# A minibinder for the helical face of an Imm-5-like protein

An aspartate stood out on one helix of the target, its negative charge set beside a ridge of isoleucine, methionine, leucine and valine. Nearby lay a patch of aromatic side chains. The target was an Imm-5-like domain-containing protein from a marine sediment metagenome.

Target sequence: MIYTTGEELQKHRIPNDIFEHLTTNVPDYNPASKISMLQIIEISGLDVAIWALRAIIGKKKKRKIALEFTIACAEHVLPEFEKDHPNDVRPHKAIEAAKKVLESDTEKNRIMALLAGDVAASSPSCMTAYHAAFTAAASVSPVFAANASARSTGRNWQKTKLIEIIEKY

Starting binder, 83 residues: MSLKELIKDHPSPDVPPLSDEETSEILSGNYAIAQKLLIRRAVERMSREHLETFRERIIESKDDMEEETYNLIISFIDEKLSQ

Predicted structure:
């Protein structure tokens, strides 16, 4: 089960109105109670759940879920880039390098992802997609997953994908 | 694929090539050295709008990174924004 707590959410400075709505709807809530990410999606919706990725308990699980979601978001927007730039494989290669870090988190693989992202950063029309992949591979926060997923369409897809990722644990 | 092969395959018209010194530092295999160099390269190419967004995301991520790494990235960003 992937979860947070009221204490962890407040440590990350969750807005008061969002916190009150969430905790009021958690059965038998106290500050140390486990609040599942699925409960957050159900009670408060996708945007709050994406924000709450930063507060997942378990440093390794938090990083792995954030990287999985970021890669998925980057892959979701990649076909639009490739349609307009069919001979530019740089964003695809940056995503593949991020996947290698997910599979085996070594310093070599992190350097490979940083280097692939450096070259991919020259693609201005797909900047959001491979910036998210570059940042995720460089072991920065799940906040970049939230930024990468802030596109206009695909919110149902994002919700379905996030649930799918969380349920694997 | 090796780091050396990736470096060779990767000049692009829109991305400055790695200098001999930069190549040597990356090939050393030290993640901290490679990270500093490559993040600085990326920051130097970001637009002001992109930098401001990136800065916000790094600040939000402070608890998820080593303090030294956080301070370095913020210093790169603030240096660039001051130009």

All complexes were modeled and all binding outcomes predicted from them; nothing was measured.

In the starting complex, the binder's first and third helices covered the target ridge of Ile111, Met112, Leu114, Leu115 and Val119. Binder Arg41 and Arg45 formed salt bridges with the target's aspartate, Asp118, while the binder's fourth helix lay against target Met127 and Phe144. Each mutant was made from the incumbent, the best design so far, and compared with it.

## The ridge and its flanks

The first mutant combined Leu38Phe with Met65Lys, and predicted binding showed no clear change. Binder Leu38 had rested on target Leu114, Leu115 and Asp118; in a shifted pose, the larger phenylalanine let go of Leu115. Binder Lys65 lacked methionine's faint contact with target Val140. Gains elsewhere, such as binder Ile26 meeting target Ile111, may have offset losses such as binder His10 leaving target Val119. The starting design remained the incumbent.

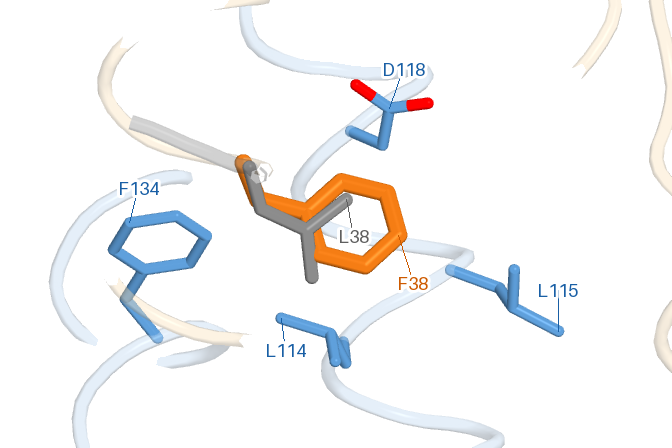
Leu38Phe is shown near target Leu114, Leu115 and Asp118, with the old binder laid onto the new pose, the old side chain gray, the new one orange and target residues blue. These views use one predicted model apiece and draw its polar contacts as dashes; the text goes by what most predictions agree on, which may be fewer bonds.

Predicted affinity for the Tyr31Leu and Leu38Arg mutant fell steeply. Binder Tyr31 had spread across target Glu107, Arg110, Ile111 and Leu114, and binder Leu38 had covered the ridge's leucines. The mutant could not be placed reliably, so its contacts were unknown. Plausibly, leucine covered less surface than the ring, or arginine brought a charge into a site too hydrophobic for it.

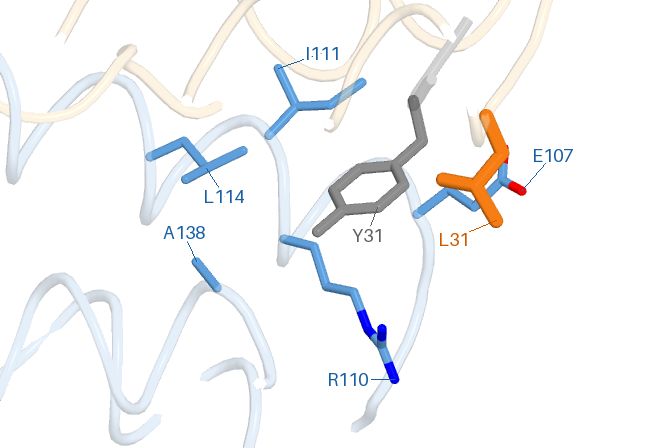
Tyr31Leu is overlaid on the earlier pose beside target Glu107, Arg110, Ile111 and Leu114.

Following Ile7Tyr and Arg45His, the binder was predicted to bind much more weakly. Binder Ile7 had only grazed target Leu115, whereas binder Arg45 had engaged both the carboxylate and the backbone of target Asp118. No dependable pose emerged. Histidine, shorter and mostly neutral, probably could not replace those bonds, although the bulky tyrosine may also have interfered.

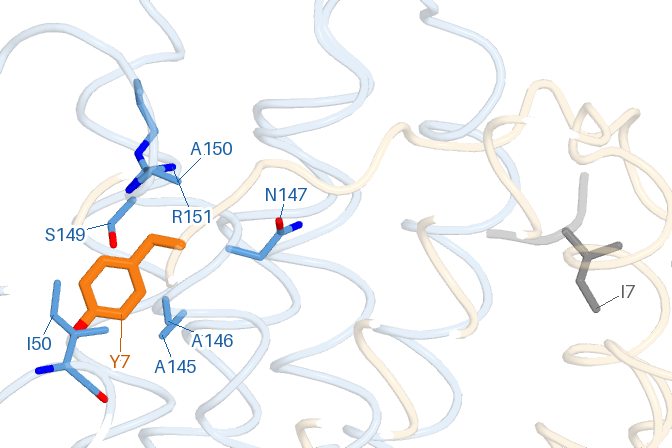
Ile7Tyr is overlaid on the earlier pose, with target Ile50, Ala146, Asn147 and Arg151 among the residues drawn.

With Leu3Ala and Asp64Glu, the direction of predicted binding was downward. Shortening binder Leu3 removed its contact with target Ile111. Binder Glu64 kept the salt bridge to target Lys62 but lacked aspartate's hydrogen bond to target Ser141. The pose moved, and binder Val15 parted from target Val119. Either substitution could have been responsible.

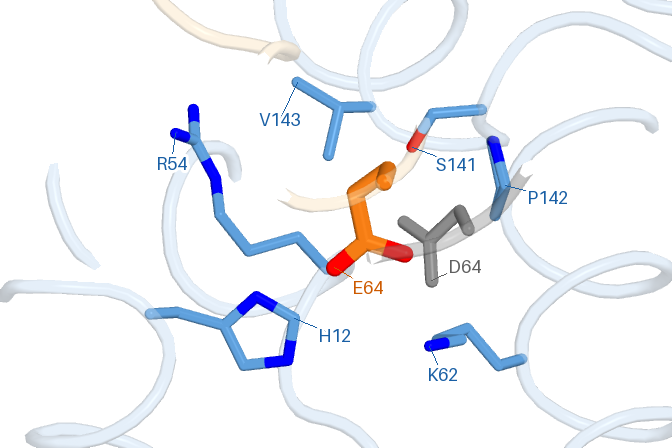
Asp64Glu appears with target Arg54, Lys62 and Ser141.

Computed affinity for the Gly29Tyr and Arg41Asn mutant dropped sharply. Binder Gly29, in a loop, had brushed target Glu107 and Ile111, and binder Arg41 had paired with target Asp118. The new complex was too uncertain to interpret. A short, neutral asparagine could not supply a salt bridge, and tyrosine may have crowded a turn suited to glycine.

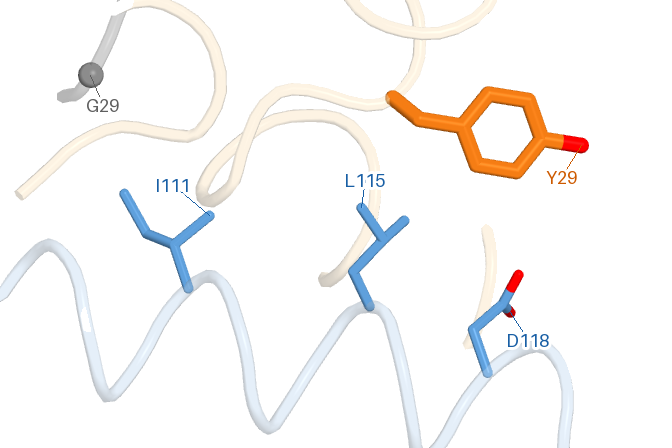
Gly29Tyr is superimposed on the earlier pose with target Ile111, Leu115 and Asp118.

## The aromatic patch

After Phe54Met and Ser61Lys, the binder was expected to hold the target far less tightly. On the binder's fourth helix, Phe54 had leaned on target Phe144, while Ser61 had skimmed target Ser141, Val143 and Phe144. No trustworthy arrangement was found for the mutant. Losing a rigid ring and fitting a long cation into a small space were both possible causes.

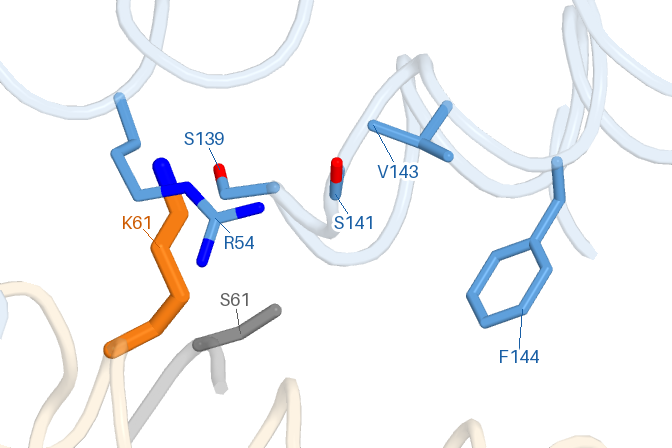
Ser61Lys is drawn among target Arg54, Ser141, Val143 and Phe144.

Thr53Ser together with Arg57Phe moved predicted binding downward. Binder position 53 made no lasting contact in either form. Binder Arg57 had lain against target Phe144, but phenylalanine turned instead to target Met127, Phe134, Ala148 and Arg151, and binder Phe54 picked up target Tyr130. This added packing did not explain the decline.

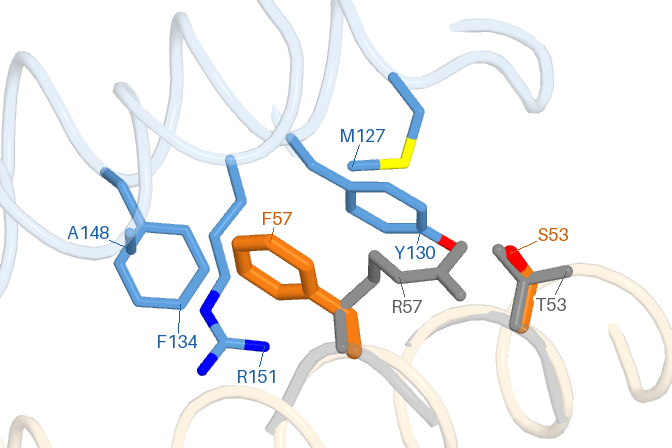
Arg57Phe and Thr53Ser are shown with target Met127, Tyr130, Phe134 and Arg151, the old binder laid onto the new pose.

Predicted affinity for the Glu25Ala and Arg57Gln mutant went up. Binder Gln57 preserved the contact with target Phe144 without arginine's charge, and binder position 25, on the second helix, had no stable partner before or after. Its neighbor Ile26 settled onto target Ile111, while binder His50 left target Met127. Better coverage of the ridge may have helped, but neither substitution could be credited alone. Both were carried forward in the new incumbent.

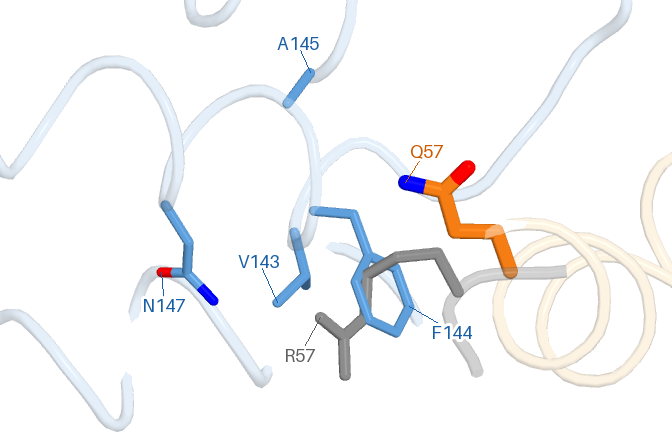
Arg57Gln is shown beside target Val143, Phe144, Ala145 and Asn147.

## The aspartate and its surroundings

Following Arg41His and His50Arg, the binder was predicted to bind far more weakly than the new incumbent. Binder Arg41 had both pressed against target Asp118 and paired with its charge, and binder His50 had contacted target Tyr130. The mutant's placement was unresolved. As with Arg41Asn, a missing salt bridge was a likely cause, and an arginine added at binder position 50 apparently did not compensate.

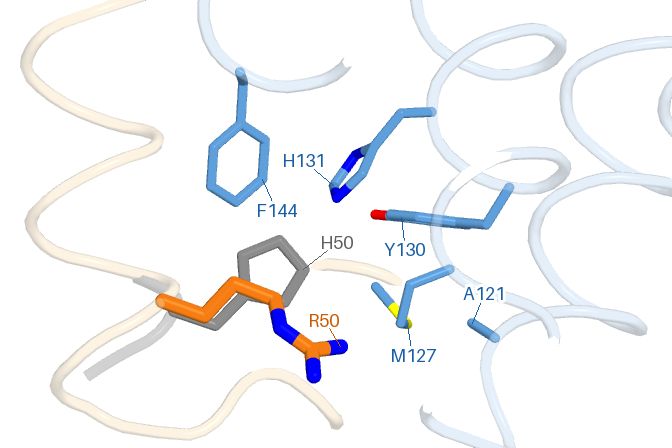
His50Arg appears near target Met127, Tyr130 and His131.

For Leu3Met with Leu6Arg, modeled binding turned steeply downward. In the incumbent's first helix, Leu3 had nestled among target Lys108, Ile111 and Met112, and Leu6 had also touched that methionine. With no reliable pose, the explanation rested on chemistry: arginine probably suited this nonpolar surface poorly, and flexible methionine may have fitted less snugly than branched leucine.

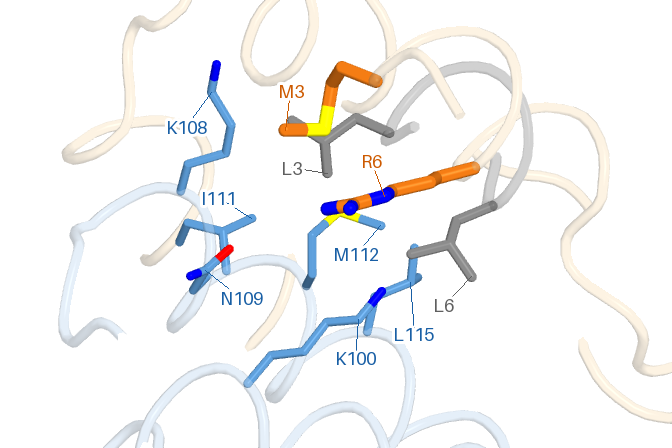
Leu3Met and Leu6Arg are drawn with target Lys108, Ile111, Met112 and Leu115.

Expected affinity for the Ser12Asp and Arg45Asn mutant fell a long way. Binder Ser12 had made only glancing contact with target Arg90, but binder Arg45 had bonded to target Asp118 and Ser122. The mutant yielded no credible complex. Asparagine, like histidine earlier, lacked arginine's reach and dependable charge, which suggested a shared cause without excluding an effect of the new aspartate.

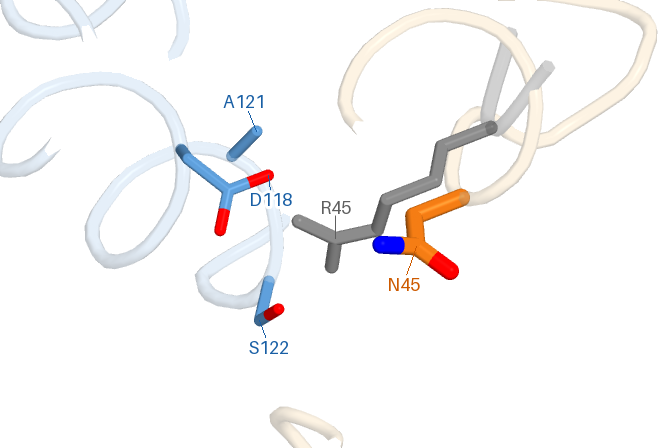
Arg45Asn is shown with target Asp118, Ala121 and Ser122.

## The binder's third and fourth helices

With Gln35Lys and Gln57Tyr in place, the binder was predicted to bind much less strongly. Binder Gln35 had touched target Leu114 and hydrogen-bonded to the backbone of target Ala137. Lysine kept the former contact and traded the latter for a salt bridge to target Glu107. Binder Tyr57 lay on target Val143 and Phe144, while binder Leu3 lost target Ile111. These exchanges hardly explained so large a decline, although an aromatic residue at binder position 57 had again accompanied a loss.

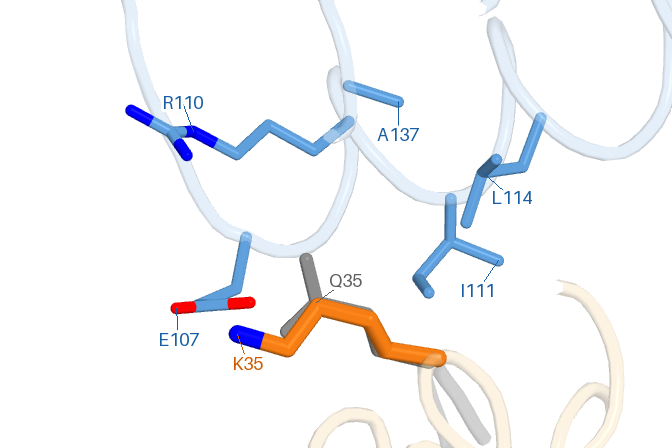
Gln35Lys is drawn with target Glu107, Leu114 and Ala137.

The predicted effect of Phe54Leu and Glu56Asp on binding was downward. In the incumbent, binder Phe54 had rested against target Phe134; leucine merely grazed target Tyr130. Binder position 56 had no persistent contact either way, and binder His50 regained target Met127. Taken with the Phe54Met mutant, this suggested that an aliphatic side chain filled the aromatic patch less well than a ring.

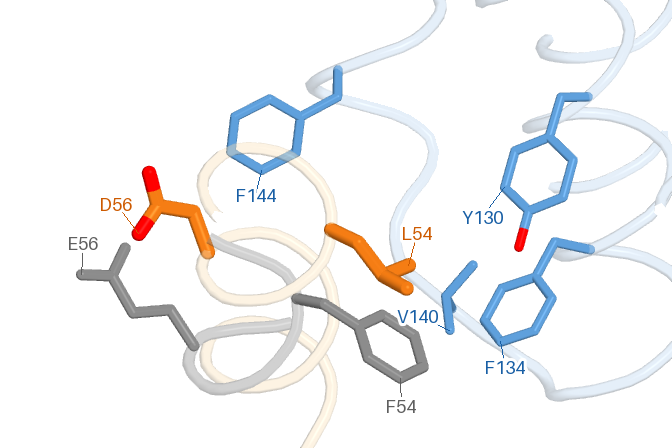
Phe54Leu and Glu56Asp appear with target Tyr130, Phe134, Val140 and Phe144.

Predicted affinity for the Gln35Lys and His50Glu mutant decreased greatly. The substitutions replaced the binder's glutamine that bonded to target Ala137 and its histidine that lay on target Tyr130, and no new pose could be trusted. A carboxylate may have been a poor partner for the aromatic surface, but its effect could not be separated from that of the lysine.

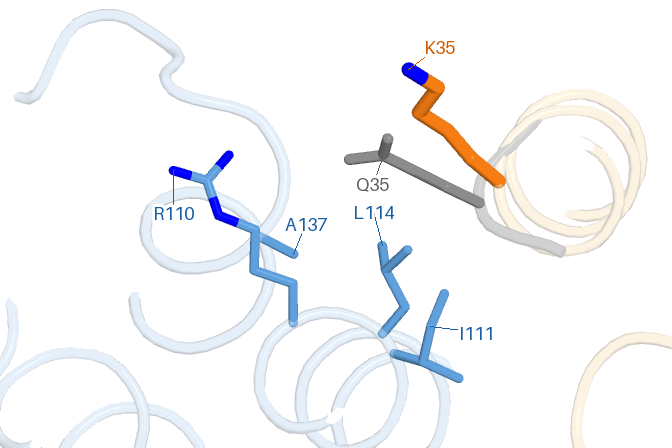
Gln35Lys is overlaid on the earlier pose near target Arg110, Ile111, Leu114 and Ala137.

## The rim of the ridge

Following Asp14Ala and Ile26Met, modeled binding was far weaker. Binder Asp14 had reached from a loop to form a salt bridge with target Arg90, and binder Ile26 had covered target Ile111 and Leu115. The mutant's position on the target remained uncertain. Loss of the charge pair, a looser fit by methionine, or both could have accounted for the result.

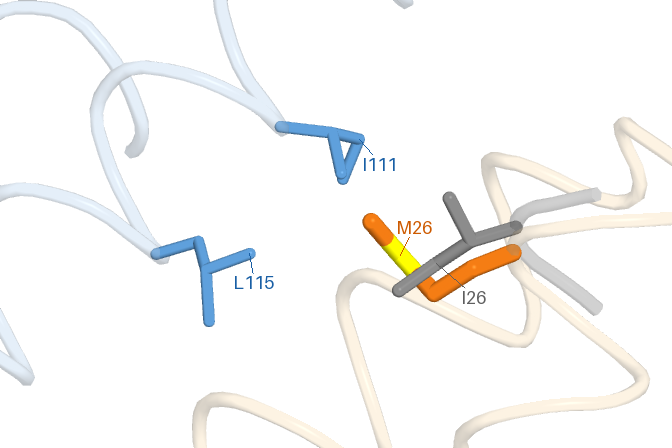
Ile26Met is shown beside target Ile111 and Leu115.

Tyr31Phe with Asp64Glu sent predicted binding sharply downward. Without its hydroxyl, and in a shifted pose, the ring at binder position 31 kept target Ile111 but exchanged target Glu107 and Lys108 for Arg110 and Ala137. Binder Glu64 lay against target Arg54, and the salt bridge to target Lys62 was gone. Binder His50 and Phe54 gained target Met127 and Phe144, respectively. Both mutants containing Asp64Glu had shifted and declined, hinting that side-chain length mattered there.

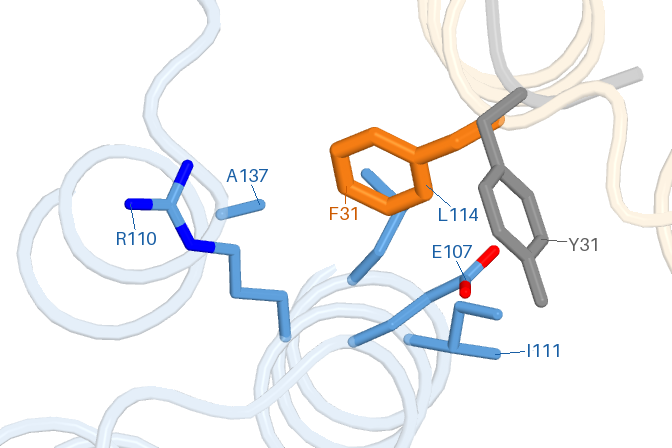
Tyr31Phe is shown with target Glu107, Arg110, Ile111 and Ala137, the old binder laid onto the new pose.

Predicted affinity for the Pro11Asp and Gln35Lys mutant rose greatly. Binder position 11 had no steady partner before or after. Binder Lys35 gave up glutamine's contacts with target Leu114 and Ala137 and sat near target Arg110, a normally unfavorable meeting of like charges. The visible gain lay elsewhere, as binder Met1 came to rest on target Lys93, Glu96 and Met112.

Because Gln35Lys had also appeared in mutants that fared much worse, replacing the proline may have been important, perhaps by letting the first helix resettle. Neither substitution was tested alone, so this remained an inference. Both entered the incumbent.

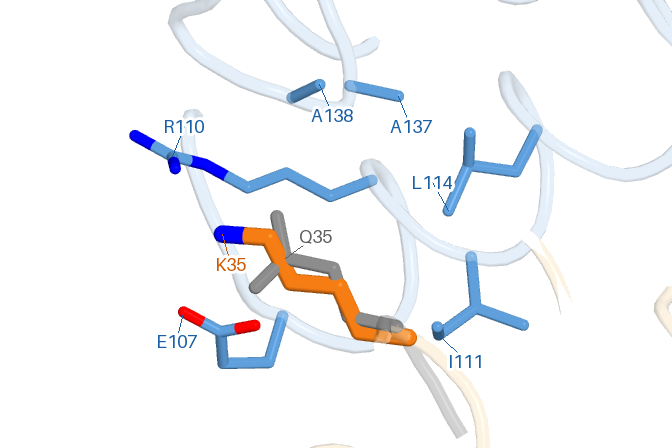
Gln35Lys appears among target Glu107, Arg110, Leu114 and Ala137.

## The interface as a whole

That mutant was the best design overall. It carried Pro11Asp, Glu25Ala, Gln35Lys and Arg57Gln, had a confidently modeled interface, and was predicted to bind far better than the starting design.

Final binder: MSLKELIKDHDSPDVPPLSDEETSAILSGNYAIAKKLLIRRAVERMSREHLETFREQIIESKDDMEEETYNLIISFIDEKLSQ

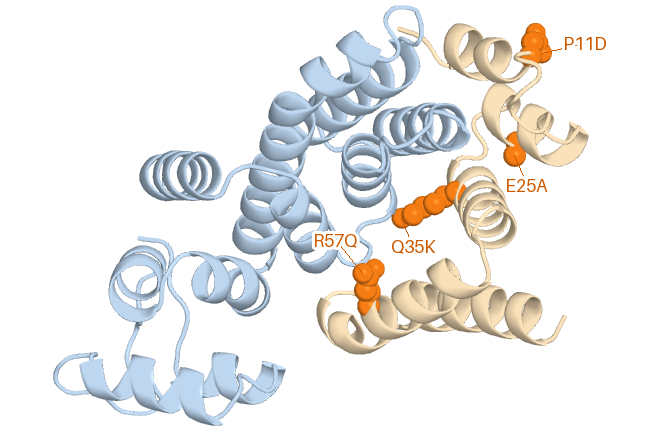
The final complex is shown with the target pale blue, the binder pale orange and the side chains that differ from the start as orange spheres.

Since substitutions always came in pairs, preferences at single positions were tentative. The predictions favored long, positively charged arginines at binder positions 41 and 45, facing target Asp118. They also favored nonpolar cover for the adjoining ridge, supplied by binder Leu3, Leu6, Ile26, Leu38 and the ring of Tyr31, and extended by Met1. At the aromatic patch, they preferred phenylalanine at binder position 54 against target Phe134 and neutral glutamine at 57 against target Phe144. Binder Asp14 and Asp64 completed the edges by pairing with target Arg90 and Lys62.

The predictions argued against shortening either arginine, putting a charge at binder position 6 or 38, removing the ring at 54, adding one at 57, or lengthening Asp64. The favored designs kept the central salt bridges and hydrophobic side chains intact and varied the residues around them.